# Fitting a nanobody to the bacterial ribonuclease P protein

The surface considered here, on the protein component of bacterial ribonuclease P, is made of β-strands flanked by helices and loops. It mixes nonpolar side chains with basic ones, as befits a protein that works alongside RNA. The binder is a 119-residue nanobody. All structures and outcomes below are computed predictions, and none comes from a laboratory measurement.

Target: MARLTFRNEERIRKRADFQRISRVGAKIQTPHFRVTICPNGLSHSRLGVTVGKKIGSAVQRNRVKRLVREFFRLNKDALPGSSDLLVMAREGAGSLNFWQVSEELKGLFRGR

Starting nanobody: QVQLQESGGGLVQAGGSLRLSCAASGSIFRILFMGWYRQAPGKLRELVAAIFGNGYITYADSVKGRFTISRDNAKNTVYLQMNSLKAEDTAVYYCNAVVQQRGRLINYWGQGTQVTVSS

Here is the predicted structure of the unmutated complex.
């Protein structure tokens, strides 16, 4: 299997996990996203993406999800340890292209 | 920039205790969480314990009840008290800090400290 896939085990799926991460995880805002990060103790990082109806049409919302998932596939090894990453779209996210999403989110994951 | 200085590792008999320390420089940084990971030879690095800026604490199941993480806010230092040590706790222990600076998350790691638990 190619290393660039977004595997099922890399998805945050349980409602309880979403709720726990949202309540206790470290929160950072960017212009178009709210990002929550939480150490998970697993062998791999996981991603959850939330795009509310206010962001746009179903097509726009699915595109935002796809772009954030693409970012995660390409950058997941830069996350601290093994972490759960919860990304919530904010106003204006529906109009971003991949480069804009990628540059905005890459800024969160500089290893120093 | 932030540097993490680890100390407290060493050789200890099973059932014994060690206390690890990790000091972060820079009181002007917003530390989102700090914690400890460990890696045994041939194994993947795993979370041991972490403490968040808001005081929330999480532990790996394998160490819960035996290890205690704490923080001295005045010193920007976290501690890992490791009690009832077992051979399977043998690993290099790494301090980790995730820091927010100018809207960016910056991930810092220490160089690691060896913990060896003998039978």
């Amino acid at each position: 299997m190619a290393r660039l896939t977004f595997r099922n085990e890399e998805r945050i799926r349980k409602r309880a996990d979403f709720q726990r991460i949202s309540r206790v995880g470290a929160k950072i805002q960017t212009p178009h996203f709210r990002v929550t990060i939480c150490p998970n103790g697993l062998s791999h990082s996981r991603l959850g993406v939330t795009v509310g109806k206010k962001i746009g049409s179903a097509v726009q919302r699915n595109r935002v999800k796809r772009l954030v998932r693409e970012f995660f596939r390409l950058n997941k090894d830069a996350l601290p340890g093994s972490s759960d990453l919860l990304v919530m779209a904010r106003e204006g996210a529906g109009s971003l292209n991949f480069w804009q999403v990628s540059e905005e989110l890459k800024g969160l994951f500089r290893g120093r | 920039q932030v540097q993490l200085q680890e100390s407290g590792g060493g050789l200890v008999q099973a059932g014994g205790s060690l206390r690890l320390s990790c000091a972060a420089s820079g009181s002007i940084f917003r530390i989102l969480f700090m914690g400890w990971y460990r890696q045994a030879p041939g194994k993947l690095r795993e979370l041991v314990a972490a403490i968040f800026g808001n005081g929330y604490i999480t532990y790996a199941d394998s160490v819960k009840g035996r290890f205690t993480i704490s923080r001295d806010n005045a010193k920007n230092t976290v501690y890992l008290q490791m009690n009832s040590l077992k051979a399977e706790d043998t690993a290099v222990y790494y301090c980790n800090a995730v820091v927010q600076q100018r809207g960016r998350l910056i991930n810092y790691w220490g160089q690691g400290t060896q913990v060896t638990v003998s039978s």

Residues are numbered sequentially along each chain, without an antibody numbering scheme. Substitutions are always in the nanobody, and each step is compared with the baseline, the best design so far. The starting nanobody has no reliably predicted position on the target.

## Step 1: F33L/A50L/Q100L

F33L/A50L/Q100L, which puts a leucine in each CDR, is expected to reduce affinity. Neither design docks convincingly, so contacts cannot explain the loss. The baseline stays.

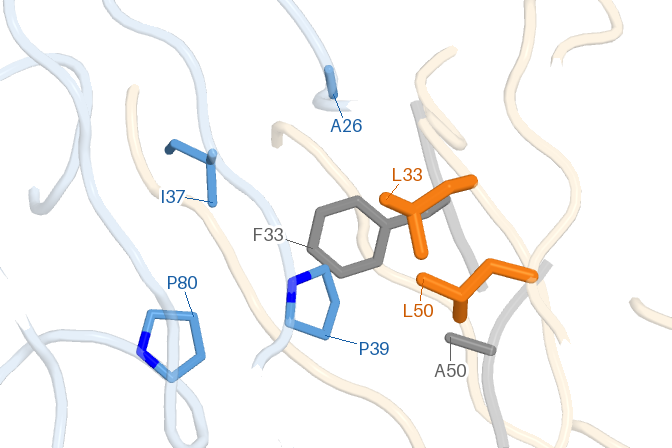
F33L and A50L are shown with target A26, I37, P39 and P80, with old side chains gray, new ones orange and target residues blue. Here and below, any dashes link polar atoms that lie close in one sampled model; a bond that most other predictions lack is treated as absent in the text.

## Step 2: V98G/N107Y

With V98G/N107Y in CDR3, predicted affinity is essentially unchanged. One side chain disappears and another becomes aromatic, but the nanobody's placement remains uncertain. Neither substitution is kept.

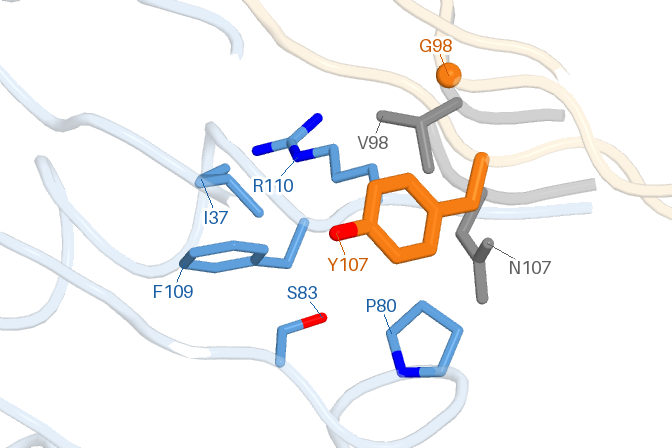
V98G and N107Y are shown with target I37, P80, S83 and F109.

## Step 3: F33V/L105I

F33V/L105I makes the modelled interaction weaker. Both new residues are β-branched, but without a dependable complex no structural cause can be assigned. The pair is discarded.

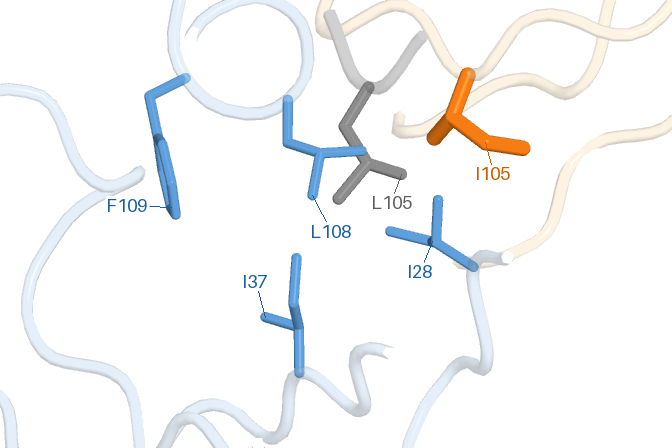
L105I is shown with target I28, I37, L108 and F109.

## Step 4: F52S

F52S, in CDR2, is expected to enhance affinity. The nanobody now settles into a definite position, with its S52 just grazing target V24. So light a contact suggests that the benefit lies in removing a bulky ring that obstructed docking. This design becomes the baseline.

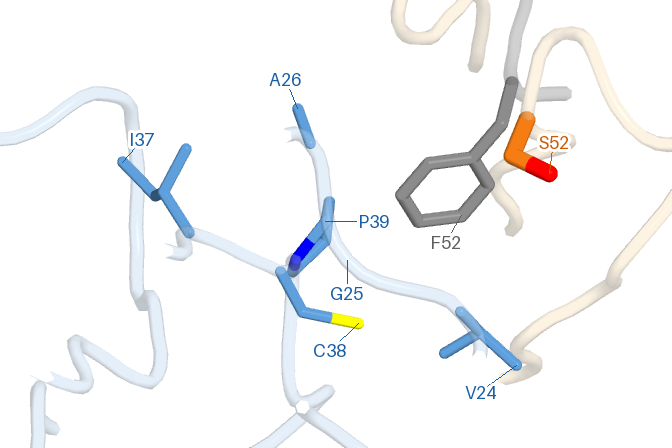
F52S is shown with target V24, G25, A26 and I37.

## Step 5: F33W/N107Q

The F33W/N107Q variant is expected to be a much stronger binder. In CDR1, F33 lay against target G25, A26, I37, C38 and P39. Tryptophan gives up G25 and A26, keeps the rest and reaches P80. Binder residue 107 rests on P80 before and after.

Aromatic rings pack well against proline, so an indole spanning P39 and P80 is a plausible source of the gain, although the two substitutions are not separated. Both are carried forward.

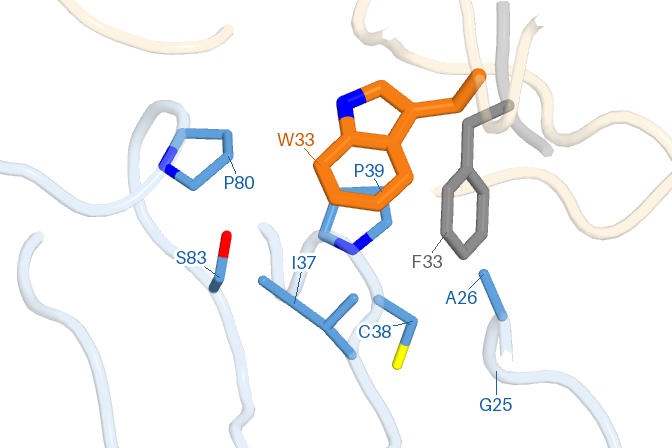
F33W is shown with target A26, I37, C38, P39 and P80.

## Step 6: N54D/T58R/Q107S

N54D/T58R/Q107S is expected to reduce affinity sharply. Binder residue 54 loses its hydrogen bond to the backbone of target V24, and the short S107 scarcely reaches P80. R58 trades threonine's bond to the P39 backbone for one to N40, but brings positive charge close to target R20. Any of these could contribute, and the baseline stands.

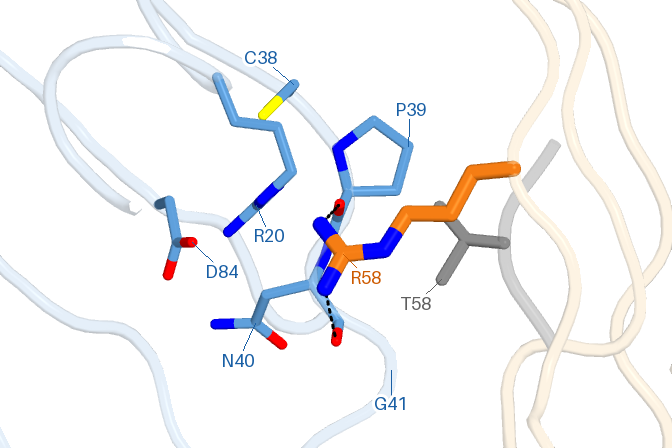
T58R is shown with target R20, P39 and N40.

## Step 7: N54R/Q100Y/Q107R

After N54R/Q100Y/Q107R, the modelled interaction gets weaker. The hydrogen bond from binder residue 54 moves from the backbone of target V24 to that of R23, and the arginine approaches K27. Y100 packs against target I28 as glutamine did, while R107 keeps P80 and adds packing and a backbone hydrogen bond at R112. Repulsion from this basic surface may outweigh the additions. None is retained.

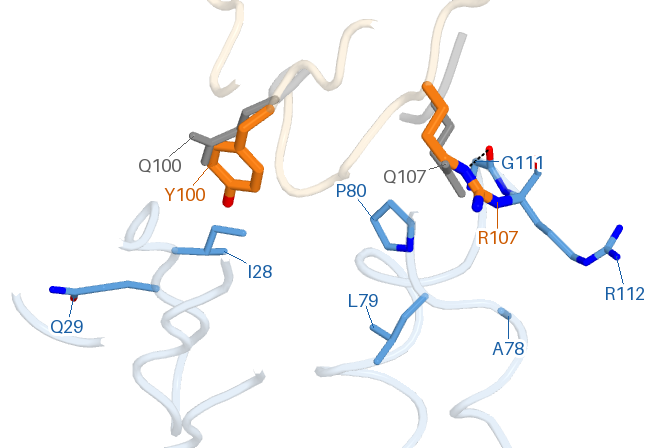
Q100Y and Q107R are shown with target I28, P80 and R112.

## Step 8: G103Q/L105A

G103Q/L105A is expected to give a weaker binder. Q103, like glycine, only brushes the target. A105 preserves the main-chain hydrogen bond with target L108 and contact with F109, but cannot reach I28 and I37 as leucine did. Lost hydrophobic packing is a likely cost, and binder T58 also loses its bond to P39. The baseline is unchanged.

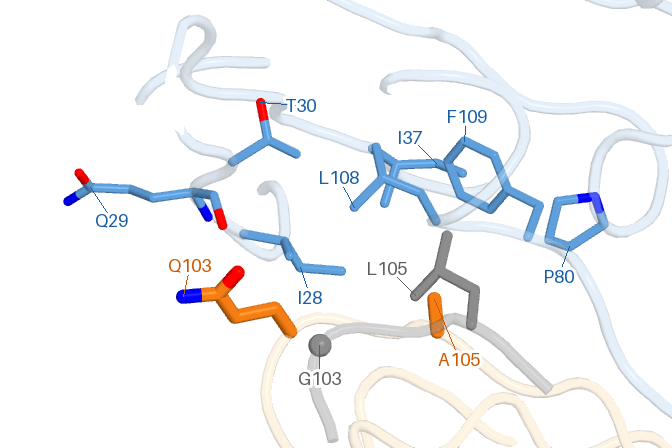
G103Q and L105A are shown with target I28, I37, L108 and F109.

## Step 9: Y56W

Y56W, in CDR2, is expected to reduce affinity. Tyrosine hydrogen-bonds to target R20 and lies against V24. Tryptophan covers more surface, touching R20, V24, C38 and P39, but forms no such bond. The extra packing apparently cannot replace the hydroxyl's polar contact, so tyrosine stays.

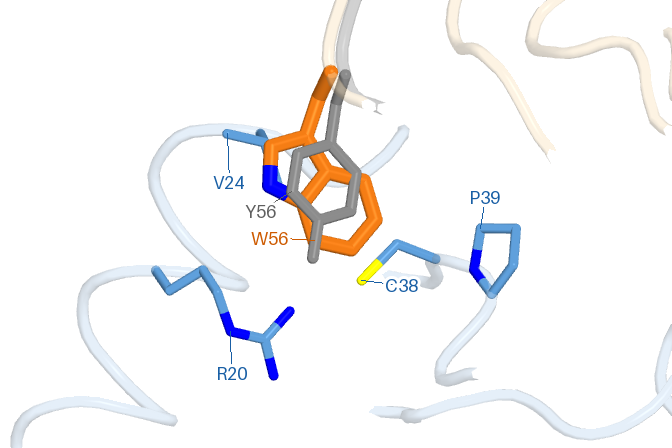
Y56W is shown with target R20, V24, C38 and P39.

## Step 10: L32K/G103R/L105W

With L32K/G103R/L105W, the modelled interaction gets much stronger. Binder residue 32 still touches target A26, and R103 now lies against I28. W105 retains leucine's contacts with I28, I37 and F109 and the main-chain bond with L108, while extending its packing to A26, K27, V35 and L108.

The framework also engages: binder Y37 hydrogen-bonds to the backbone of target G81, and binder L47 meets S82. Binder T58 exchanges its bond to P39 for packing. The indole seems well matched to a broad nonpolar patch, though this step alone cannot apportion credit. All three substitutions enter the baseline.

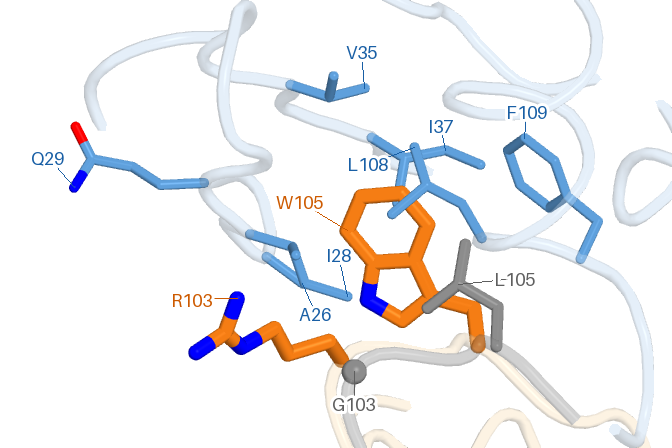
G103R and L105W are shown with target A26, I28, V35, I37 and F109.

## Step 11: K32L/Y56F/R104S

K32L/Y56F/R104S is expected to be a far weaker binder. L32 keeps target A26, and S104 hydrogen-bonds to the backbone of target G107, where arginine packed. F56, lacking a hydroxyl, touches R20 and V24 but loses the bond to R20, echoing step 9. Binder Q100 also loses its bond to the K27 backbone, R103 leaves I28, and W105 leaves A26. The cause may be shared, and the set is rejected.

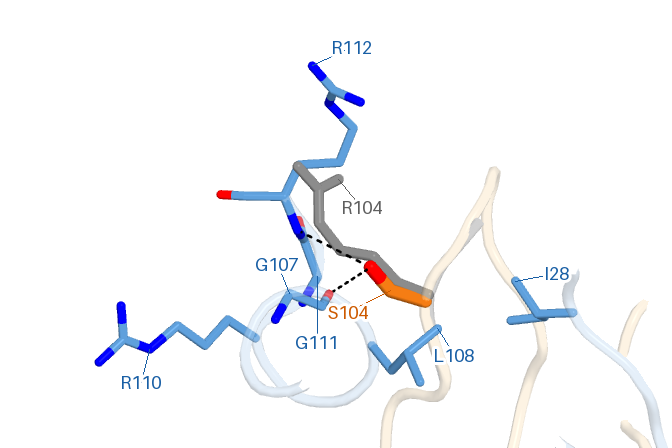
R104S is shown with target G107, L108 and R110.

## Step 12: R103E

R103E leaves predicted affinity about where it was. Glutamate lies against target I28 just as arginine does, suggesting that this contact uses the side chain's methylene groups and is indifferent to its charge. Arginine remains.

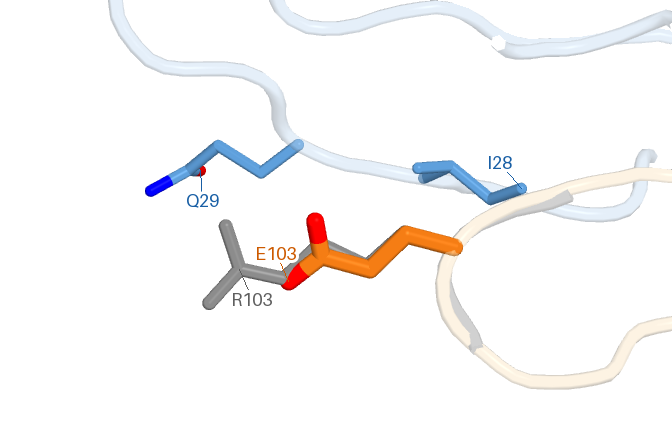
R103E is shown with target I28 and Q29.

## Step 13: A50L/Y56G

A50L/Y56G is expected to reduce affinity greatly. L50 touches target P39, as alanine did, while G56 abandons R20 and V24. Binder N54 loses its bond to V24 and the framework releases G81 and S82, although binder R104 gains L108. Removing the tyrosine, crowding at position 50, or both may unsettle the fit. Neither is kept.

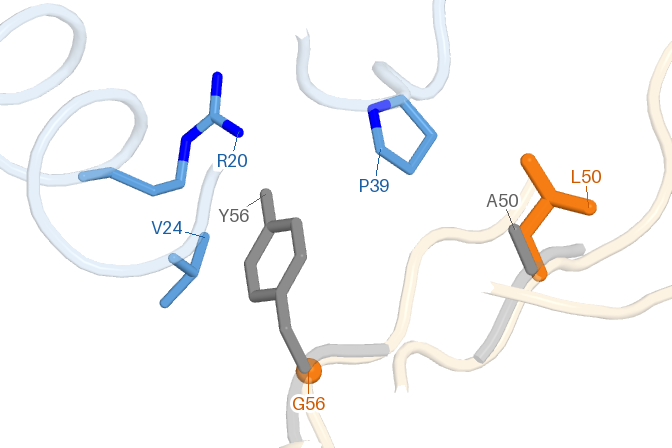
A50L and Y56G are shown with target R20, V24 and P39.

## Step 14: R104E

The modelled interaction is about equally strong with R104E. Packing shifts from target G107 to L108, and a hydrogen bond forms to the G111 backbone, while binder T58 slips off P39. Reversing the charge brings no net benefit, so the baseline holds.

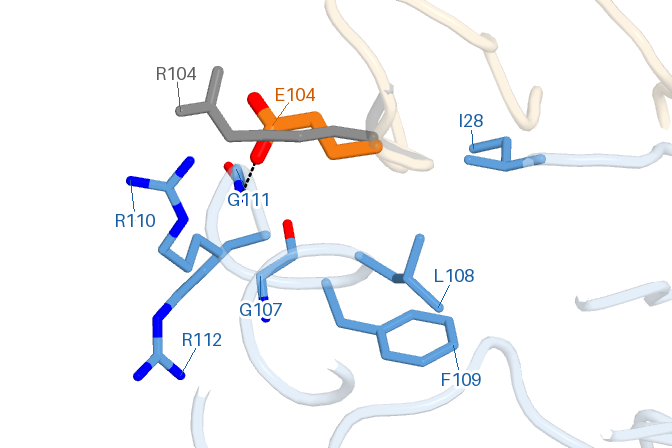
R104E is shown with target G107, L108 and G111.

## Step 15: W105I

W105I is expected to make a much weaker binder. Isoleucine keeps target I28, I37, F109 and the main-chain bond with L108, but gives up packing on A26, K27, V35 and L108. Farther away, binder W33 leaves P80 and the framework loses G81 and S82. This single substitution suggests that the large ring both covers the patch and seats the rest of the nanobody. Tryptophan stays.

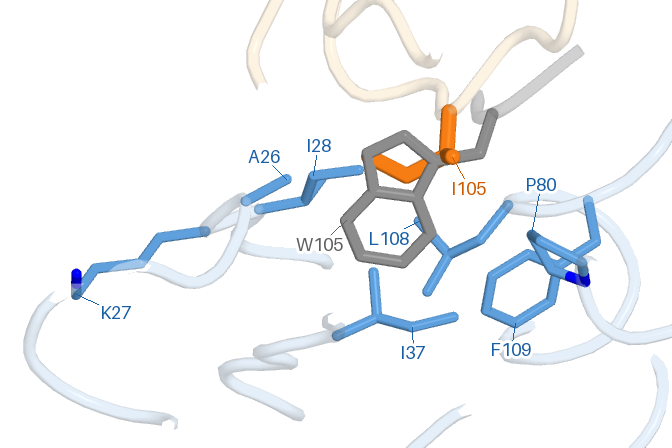
W105I is shown with target A26, K27, I28, I37 and F109.

## Step 16: A50L/Y56T

With A50L/Y56T, the modelled interaction gets far weaker. L50 again touches target P39. Threonine has a hydroxyl but appears too short to deliver it to R20, and only skims V24. The contact between binder W33 and P80 also goes, as do the framework contacts. Leucine's share of the loss remains unknown, and both are dropped.

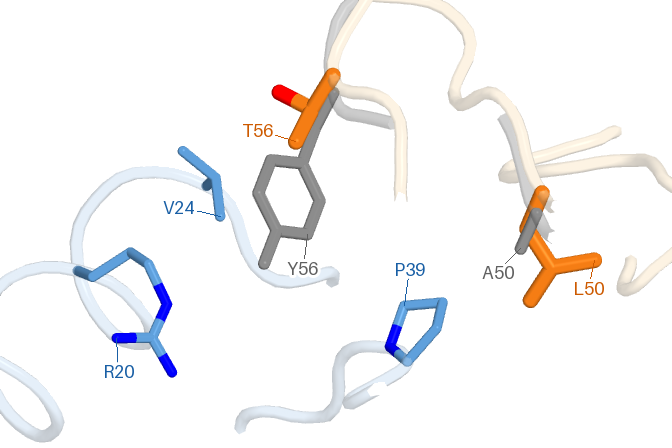
A50L and Y56T are shown with target R20, V24 and P39.

## Step 17: N54G/R104Y

N54G/R104Y has little effect on predicted affinity. G54 loses the bond to target V24, and binder R103 leaves I28. Meanwhile Y104 moves from target G107 onto L108 and R110, binder W105 gains a main-chain bond with R110, and binder I106 packs against it. Gains and losses may cancel. The baseline is retained.

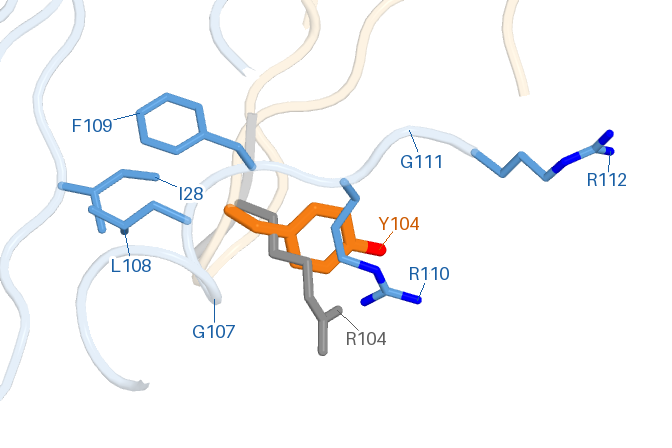
R104Y is shown with target G107, L108 and R110.

## Step 18: Y59W/R103D/W105I

Y59W/R103D/W105I is expected to reduce affinity substantially. Binder residue 59 hardly touches target G41 in either form, and the short D103 only grazes I28, Q29 and L108. I105 brings the same local and distant losses as in step 15, which could by themselves explain the result. None is adopted.

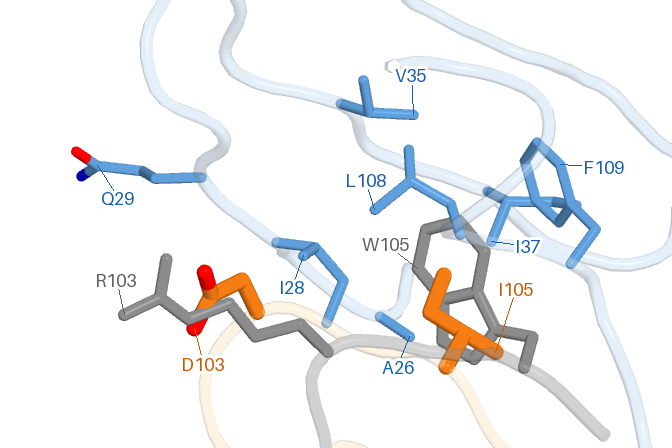
R103D and W105I are shown with target A26, I28, V35, I37 and F109.

## The resulting design

The best design is that of step 10, carrying L32K/F33W/F52S/G103R/L105W/N107Q. Its interface is confidently modelled, and it is expected to be a much stronger binder than the starting nanobody.

Final nanobody: QVQLQESGGGLVQAGGSLRLSCAASGSIFRIKWMGWYRQAPGKLRELVAAISGNGYITYADSVKGRFTISRDNAKNTVYLQMNSLKAEDTAVYYCNAVVQQRRRWIQYWGQGTQVTVSS

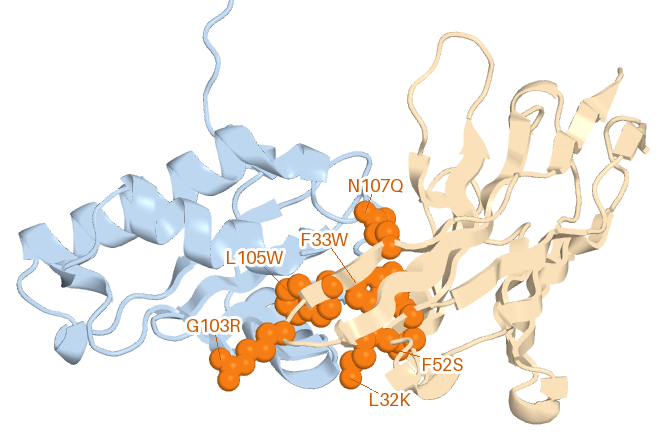
The whole final complex is shown with the target pale blue, the nanobody pale orange and the substituted side chains as orange spheres.

## What this target wants

The predictions favor three aromatic anchors on the binder. W105, the best supported, covers the nonpolar patch around target I28, V35, I37 and F109, while its main chain pairs with L108. Y56 rests on target V24 and hydrogen-bonds to R20, and every design that replaces it fares worse. W33 spans target I37 to P39 and reaches P80, though its contribution is never isolated.

Around these, the models favor a small residue at binder position 52. The best design also keeps alanine at 50, glutamine at 107 against target P80, and framework Y37 and L47 against target G81 and S82. Binder positions 103 and 104 tolerate either charge.

The predictions argue against shrinking W105 or trading the Y56 hydrogen bond for more bulk. With less certainty, they also discourage arginine at binder positions 54 and 58, where it approaches target K27 and R20.